Scientist: What is the target?

Colleague: A carboxypeptidase family protein from Methylococcaceae. The sequence may cover just one domain.

Scientist: Our binder is an antibody Fv, with each chain numbered sequentially rather than by an antibody scheme.

The target sequence is: MKKLRYTLILPCFLFSLYAFADEYPLNPQTQGDVTFVSGGIGEDERNAMKTIKGDYNLNLLFAAKGSGEFAADLNVRIADAKGNVLVETVTDGPYLFARLKPGNYIVTAEKDGKVMRQKARIGNNRATSLSFYWPQE

The starting heavy and light chains are: VH: QVQLKESGPGLVQPSQTLSLTCTVSGFSLTSSEVNWVRQATGRGLEWMGGVGSGGSIDYNSALKSRLTITRDTSKSQVFLKMHSLQSEDTATYYCARQNDTPKKITWRFDAWGQGTTVTVSS VL: DIQMTQSPASLSASLGETVTIECRASEDVGIELAWYQQKPGKSPQLLIYNTDQLETGVPSRFSGSGSGTQYSLKINSLQSEDVASYFCQHKDDDIATFGGGTKLELK

Modelled complex:
Amino acid sequence: MKKLRYTLILPCFLFSLYAFADEYPLNPQTQGDVTFVSGGIGEDERNAMKTIKGDYNLNLLFAAKGSGEFAADLNVRIADAKGNVLVETVTDGPYLFARLKPGNYIVTAEKDGKVMRQKARIGNNRATSLSFYWPQE
Amino acid sequence: QVQLKESGPGLVQPSQTLSLTCTVSGFSLTSSEVNWVRQATGRGLEWMGGVGSGGSIDYNSALKSRLTITRDTSKSQVFLKMHSLQSEDTATYYCARQNDTPKKITWRFDAWGQGTTVTVSS
Amino acid sequence: DIQMTQSPASLSASLGETVTIECRASEDVGIELAWYQQKPGKSPQLLIYNTDQLETGVPSRFSGSGSGTQYSLKINSLQSEDVASYFCQHKDDDIATFGGGTKLELK
């Protein structure tokens, strides 16, 4: 009986459960021991990022200097004090959140050949926030 | 025209709960953040908390234990409740708008209500 | 938490003078700084946002500048209608913090 063979429905049900578990589909990723997520294009995605922000201890924001226009598609690297690259990714929106072990890090962001670097100190209690503001031509 | 108007009691007794309403017009609560700010006479401005366009709520950490902010988007109203009032809570209370856009940082208050004065006195 | 420190707390100046009001942040706040004017008996009004952007209708004699932890509001050619209290503000996606204010008076 074709109705009792729900092989296709079981995969669809699993996909539906996956979609229901993520009310808005952010794309968290892991590189080594570091979990990170980028997003925030539009109000719904910004609200979703805000909901999960507490799971992370490094918060990055990218925008144009002056106008404050949100930026995305930046090449971002996070390295430890020894120079080991822990995260290398392209941002999906104006925000990138990462969970790092306590320590000192260098965050490098690049867009259109322009590179900006900032140091980040990660402690045990409080999240660290960094903003990168690109000059507009 | 963008407008915000605060309403509520002018006089309240110590230890009671303050309830204020911010009624807005000329914009949607689903496209703007509304914030509460108070000012004691002759003093500076103190941000109390706000509700974002998506409904997320943030509080001033110093007031968080006794504040509740809610909204009703269909009535264009934002509510403030503050428990355990003391004389130090005597102030003018404002609501203010942050107009949200998906494209850029708009983190500033570009429209303010006229304020409502609340006195906490026996 | 970010703290905003304004100076001076009060200021007296003559018509036509240039005045400068300072605002210091406890951490780097980037462009996330605004200035408000509050005339006596009135609600605050936005003057400047994103450090140096004038709000619509604000006279060009007002200007903002700064970066990192140091920010300034400048009023060129002071007018009588500029008698007010001025507040700097840091705001991000989550919280807002105001400076203590600067009361500007005419001599």

Where is the site?

Colleague: It spans a target helix bearing Glu43, Arg46, Lys50 and Lys53, a loop from Lys65 to Phe70, and strand residues including Leu61 and Tyr133. All structures and binding effects here are computed, not measured. Each step is compared with the reference, the best design so far.

Scientist: What does heavy Asp58 to Tyr do, in CDR-H2?

Colleague: It comes out behind in the prediction. Asp58 forms a salt bridge with target Lys50, and with tyrosine the complex cannot be placed reliably. The lysine probably favors a negative partner.

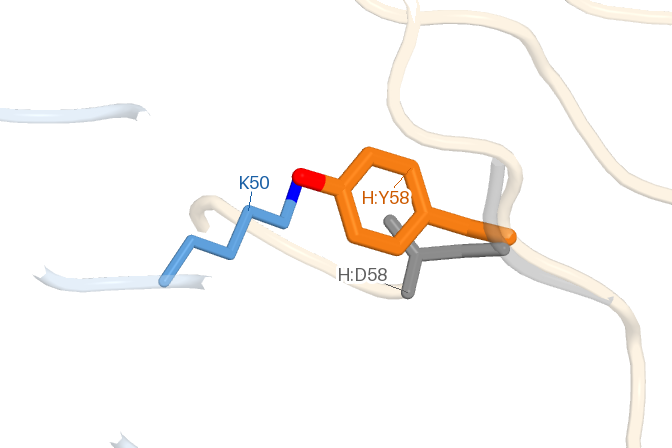
Heavy Asp58 to Tyr, overlaid on the reference pose near target Lys50, with the old side chain gray, the new orange and target residues blue. Dashes in these pictures mark polar contacts in a single prediction; a bond that most other predictions lack is treated as absent in the text.

Scientist: And heavy Ser31 to Ala, in CDR-H1?

Colleague: The swap is predicted to be harmless, with no gain either. Serine only grazes target Glu43 and alanine makes no lasting contact, so the hydroxyl seems to contribute little. Serine stays.

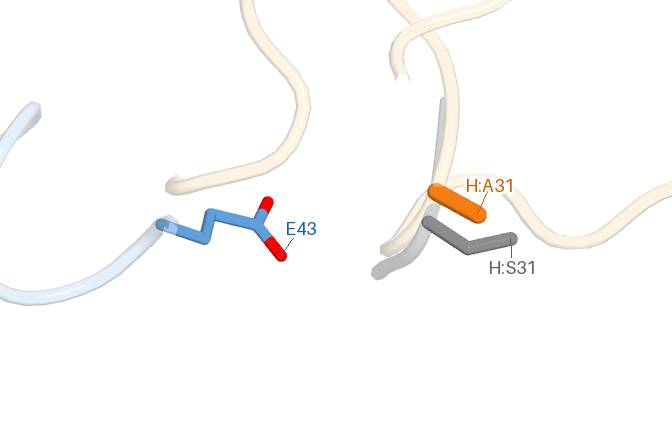
Heavy Ser31 to Ala, near target Glu43.

Scientist: How about light Glu32 to Leu, in CDR-L1?

Colleague: Predicted affinity falls sharply. Glutamate hydrogen-bonds to target Tyr133, which leucine's side chain cannot do, and the variant has no dependable pose. That polar link looks important.

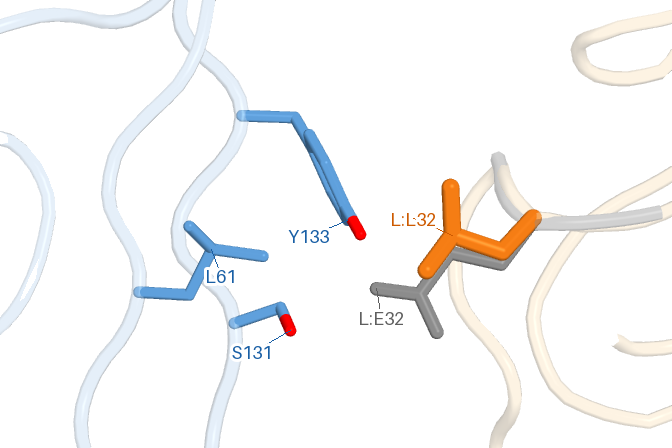
Light Glu32 to Leu, overlaid on the reference pose near target Leu61, Ser131 and Tyr133.

Scientist: What about heavy Lys103 to Tyr, in CDR-H3?

Colleague: It is predicted to improve binding and becomes the reference. Both residues make the same backbone-to-backbone hydrogen bond with target Phe70, while heavy Asp100 gains a salt bridge to target Arg46. The contacts at 103 itself don't explain the gain.

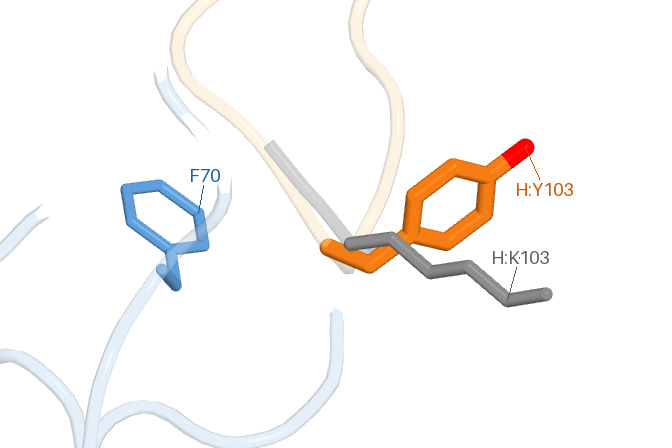
Heavy Lys103 to Tyr, near target Phe70.

Scientist: Next door, heavy Pro102 to Phe?

Colleague: That is inferior by the score. Proline rests against target Gly42, and phenylalanine reaches both Gly42 and Glu43. The wider contact doesn't pay, perhaps because proline's ring holds the loop in a useful shape.

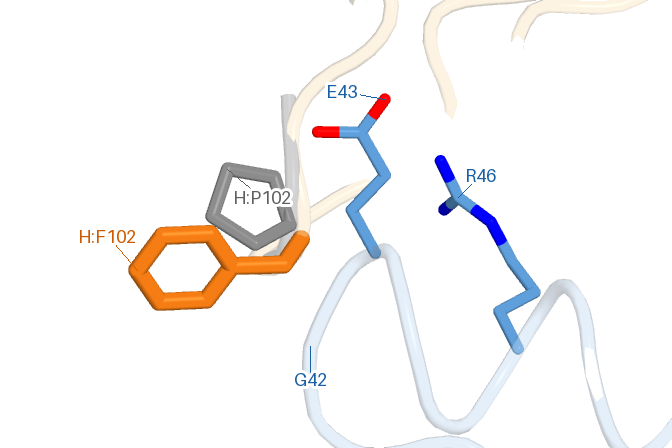
Heavy Pro102 to Phe, near target Gly42, Glu43 and Arg46.

Scientist: What happens with heavy Asp100 to Ala?

Colleague: Predicted affinity holds level, so the reference stands. Aspartate pairs with target Arg46 but also lies near the negative Glu43, which alanine merely brushes. Losing an attraction and a repulsion together may cancel out.

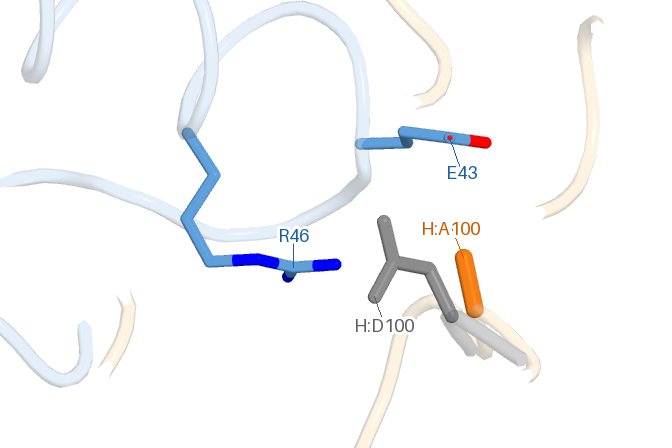
Heavy Asp100 to Ala, near target Glu43 and Arg46.

Scientist: And heavy Trp107 to His with light Gln53 to Arg?

Colleague: The pair is predicted to impair binding. Tryptophan lies against target Leu61, which the smaller histidine hardly reaches, while arginine keeps glutamine's contact with target Gly66. Heavy Ser53 also loses its hydrogen bond to target Glu43. Poorer hydrophobic cover is a plausible cause, but neither swap is isolated.

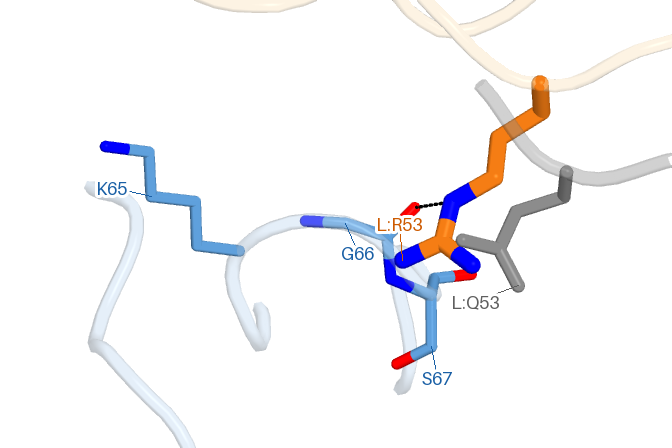
Light Gln53 to Arg, near target Lys65, Gly66 and Ser67.

Scientist: What does light Ile31 to Arg do?

Colleague: It comes out far behind in the prediction. Isoleucine nestles against target Lys65 and Tyr133, whereas arginine leaves the pose uncertain. A positive charge beside that lysine may be the trouble.

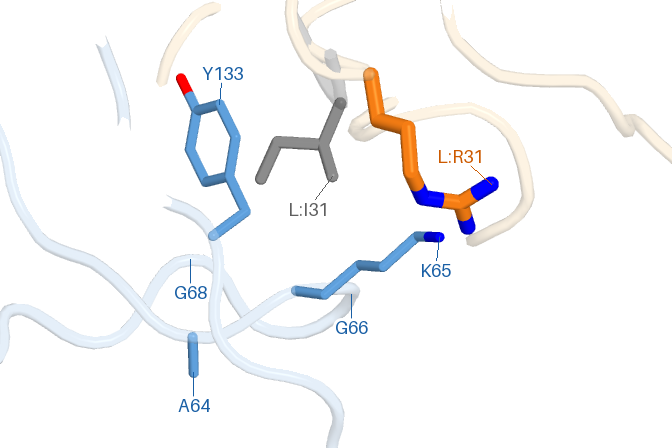
Light Ile31 to Arg, overlaid on the reference pose near target Lys65 and Tyr133.

Scientist: And light Asp93 to Pro, in CDR-L3?

Colleague: It is predicted to be harmful. Asp93 has a backbone hydrogen bond to target Lys50, while proline only skims Lys50 and Tyr95. Proline constrains the backbone and removes a negative charge near the lysine, and either could matter.

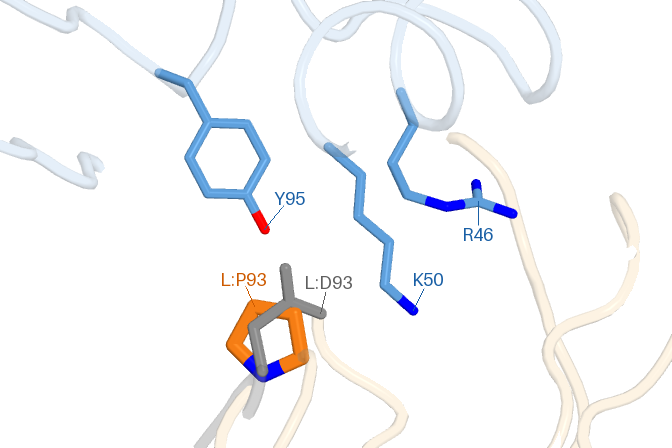
Light Asp93 to Pro, near target Arg46, Lys50 and Tyr95.

Scientist: Suppose heavy Asp100 to Phe comes with heavy Tyr103 to Phe?

Colleague: They draw level in the prediction and aren't kept. Phe100 trades aspartate's charge interactions for packing against target Glu43 and Arg46, and Phe103 retains the backbone bond to target Phe70. Neither the charge nor the hydroxyl looks essential, though the effects could offset each other.

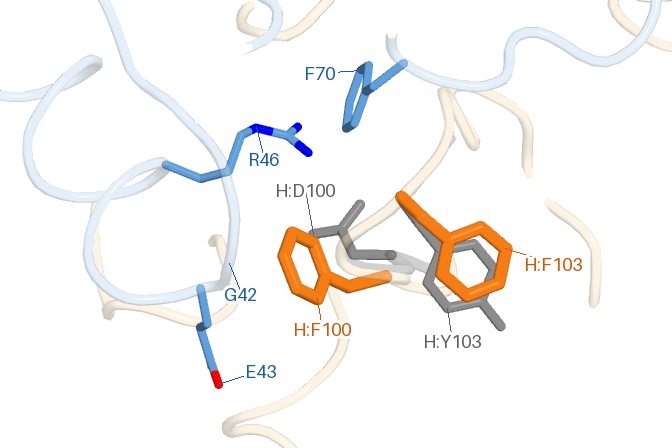
Heavy Asp100 to Phe and Tyr103 to Phe, near target Gly42, Glu43, Arg46 and Phe70.

Scientist: What about heavy Asp100 to Asn with light Ile31 to Tyr?

Colleague: That is superior by the score, and both enter the reference. Neutral asparagine drops the salt bridge and the like-charge pairing, touching target Glu43 and Arg46 only lightly. Tyrosine sits against target Lys65 and Tyr133 as isoleucine does, with a broader surface. Heavy Trp107 also gains a hydrogen bond to Tyr133. Neither swap can take the credit alone.

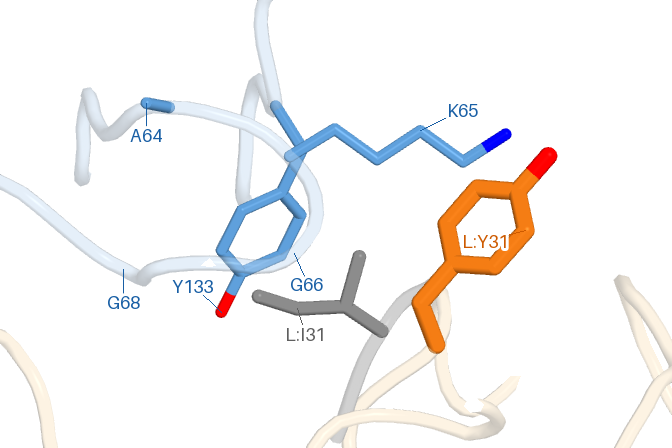
Light Ile31 to Tyr, near target Lys65, Gly66 and Tyr133.

Scientist: Then heavy Thr101 to Arg?

Colleague: Predicted affinity rises, making this the reference. Threonine has only glancing contact with target Arg46 and Phe70. Arg101 makes a backbone hydrogen bond to Arg46, and heavy Pro102 gains one too, although Trp107's new bond disappears. The benefit may come from how the loop settles, since no salt bridge to Arg101 appears.

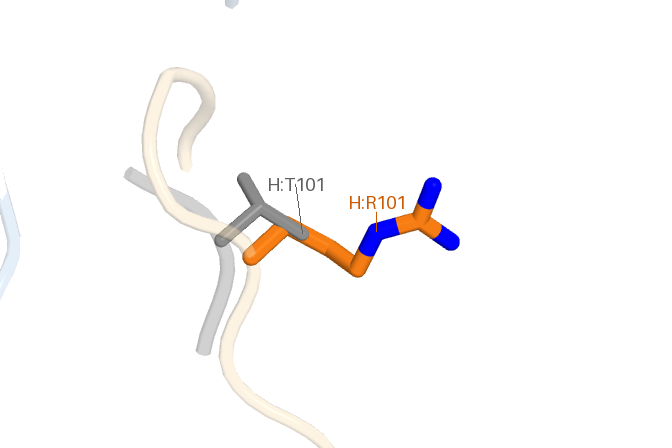
Heavy Thr101 to Arg, with no target residue close enough to be drawn.

Scientist: How does heavy Ile105 to Pro fare?

Colleague: It is predicted to impair binding severely. Isoleucine fits against target Leu61, Phe70 and Tyr133 and shares a backbone hydrogen bond with Gly68. Proline contacts Ala63 and Phe70 but loses the rest. Its missing amide hydrogen and shorter reach are likely reasons.

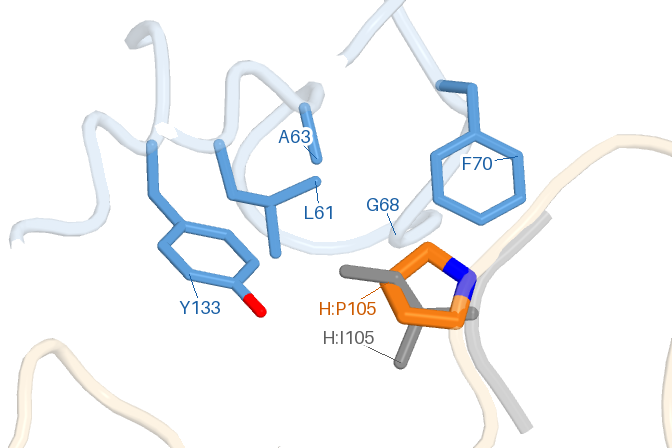
Heavy Ile105 to Pro, near target Leu61, Ala63, Gly68, Phe70 and Tyr133.

Scientist: And heavy Trp107 to Pro with light Tyr31 to Val?

Colleague: The combination is greatly inferior by the score. Proline gives up tryptophan's contact with target Leu61. Valine still meets target Tyr133 but loses tyrosine's packing and hydrogen bond with Lys65. The pose shifts too. Shrinking both side chains probably removes support, though their shares can't be separated.

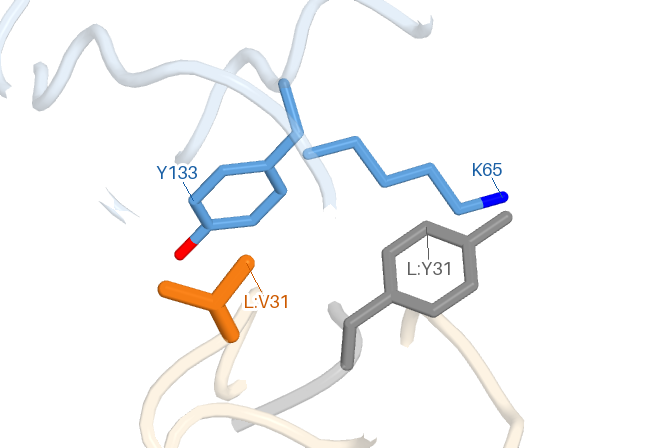
Light Tyr31 to Val, near target Lys65 and Tyr133.

Scientist: What of heavy Thr30 to Ile, in CDR-H1?

Colleague: Predicted binding is about unchanged, so threonine stays. Either residue makes only marginal contact with target Glu43, suggesting a peripheral position.

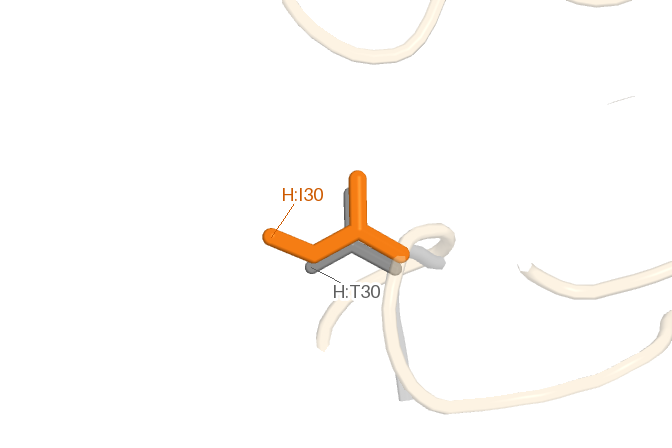
Heavy Thr30 to Ile, with no target residue close enough to be drawn.

Scientist: And heavy Asn100 to Tyr with heavy Tyr103 to Ser?

Colleague: Together they come out behind in the prediction. In this reference, asparagine lies against target Glu43 and hydrogen-bonds to it, whereas tyrosine scarcely meets Glu43 or Arg46. Ser103 preserves the backbone bond to target Phe70. The cost could lie in the lost Glu43 bond, the lost ring at 103, or both.

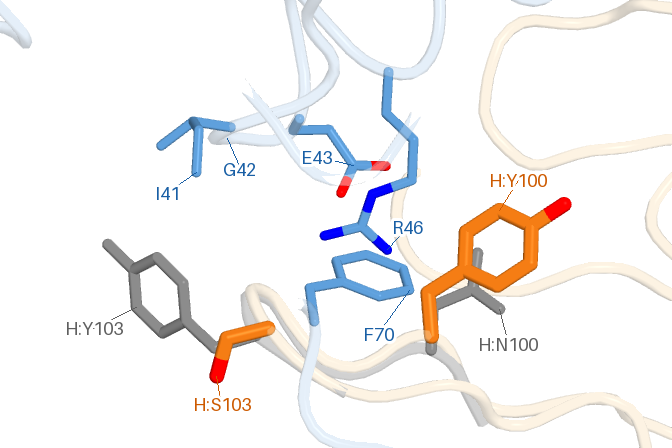
Heavy Asn100 to Tyr and Tyr103 to Ser, near target Gly42, Glu43, Arg46 and Phe70.

Scientist: Which design is best overall?

Colleague: The one carrying heavy Asp100 to Asn, Thr101 to Arg and Lys103 to Tyr, plus light Ile31 to Tyr. It comes out far ahead of the start in the prediction, with a confidently modelled interface.

Its chains are: VH: QVQLKESGPGLVQPSQTLSLTCTVSGFSLTSSEVNWVRQATGRGLEWMGGVGSGGSIDYNSALKSRLTITRDTSKSQVFLKMHSLQSEDTATYYCARQNNRPYKITWRFDAWGQGTTVTVSS VL: DIQMTQSPASLSASLGETVTIECRASEDVGYELAWYQQKPGKSPQLLIYNTDQLETGVPSRFSGSGSGTQYSLKINSLQSEDVASYFCQHKDDDIATFGGGTKLELK

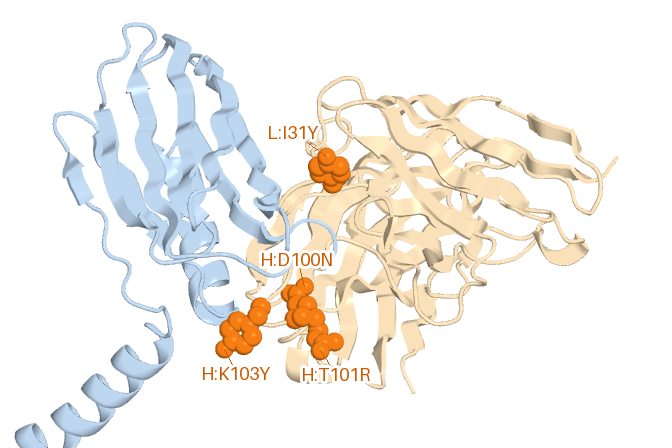
The whole final complex, with the target pale blue, the binder pale orange and side chains that differ from the start as orange spheres.

Scientist: So what does this target want from a binder?

Colleague: The predictions favor acidic side chains facing target Lys50 and Lys53, supplied by heavy Asp58 and light Asp93 and Asp94. Around target Tyr133 and Lys65, they favor a hydrogen-bonding glutamate at light 32 and a tyrosine at light 31. Target Leu61 and Phe70 appear to suit sizeable hydrophobic partners, here heavy Ile105 and Trp107.

CDR-H3 also holds target Arg46, Gly68 and Phe70 through backbone hydrogen bonds, doing best in the predictions with Arg101, Pro102 and Tyr103. Heavy 100 seems more tolerant, with asparagine offering a neutral partner for target Glu43, and heavy 30 and 31 show little preference.

The predictions argue against arginine at light 31, leucine at light 32, tyrosine at heavy 58, phenylalanine at heavy 102, and proline at heavy 105 or light 93. Shrinking heavy Trp107 also looks risky, though it appears only alongside other swaps.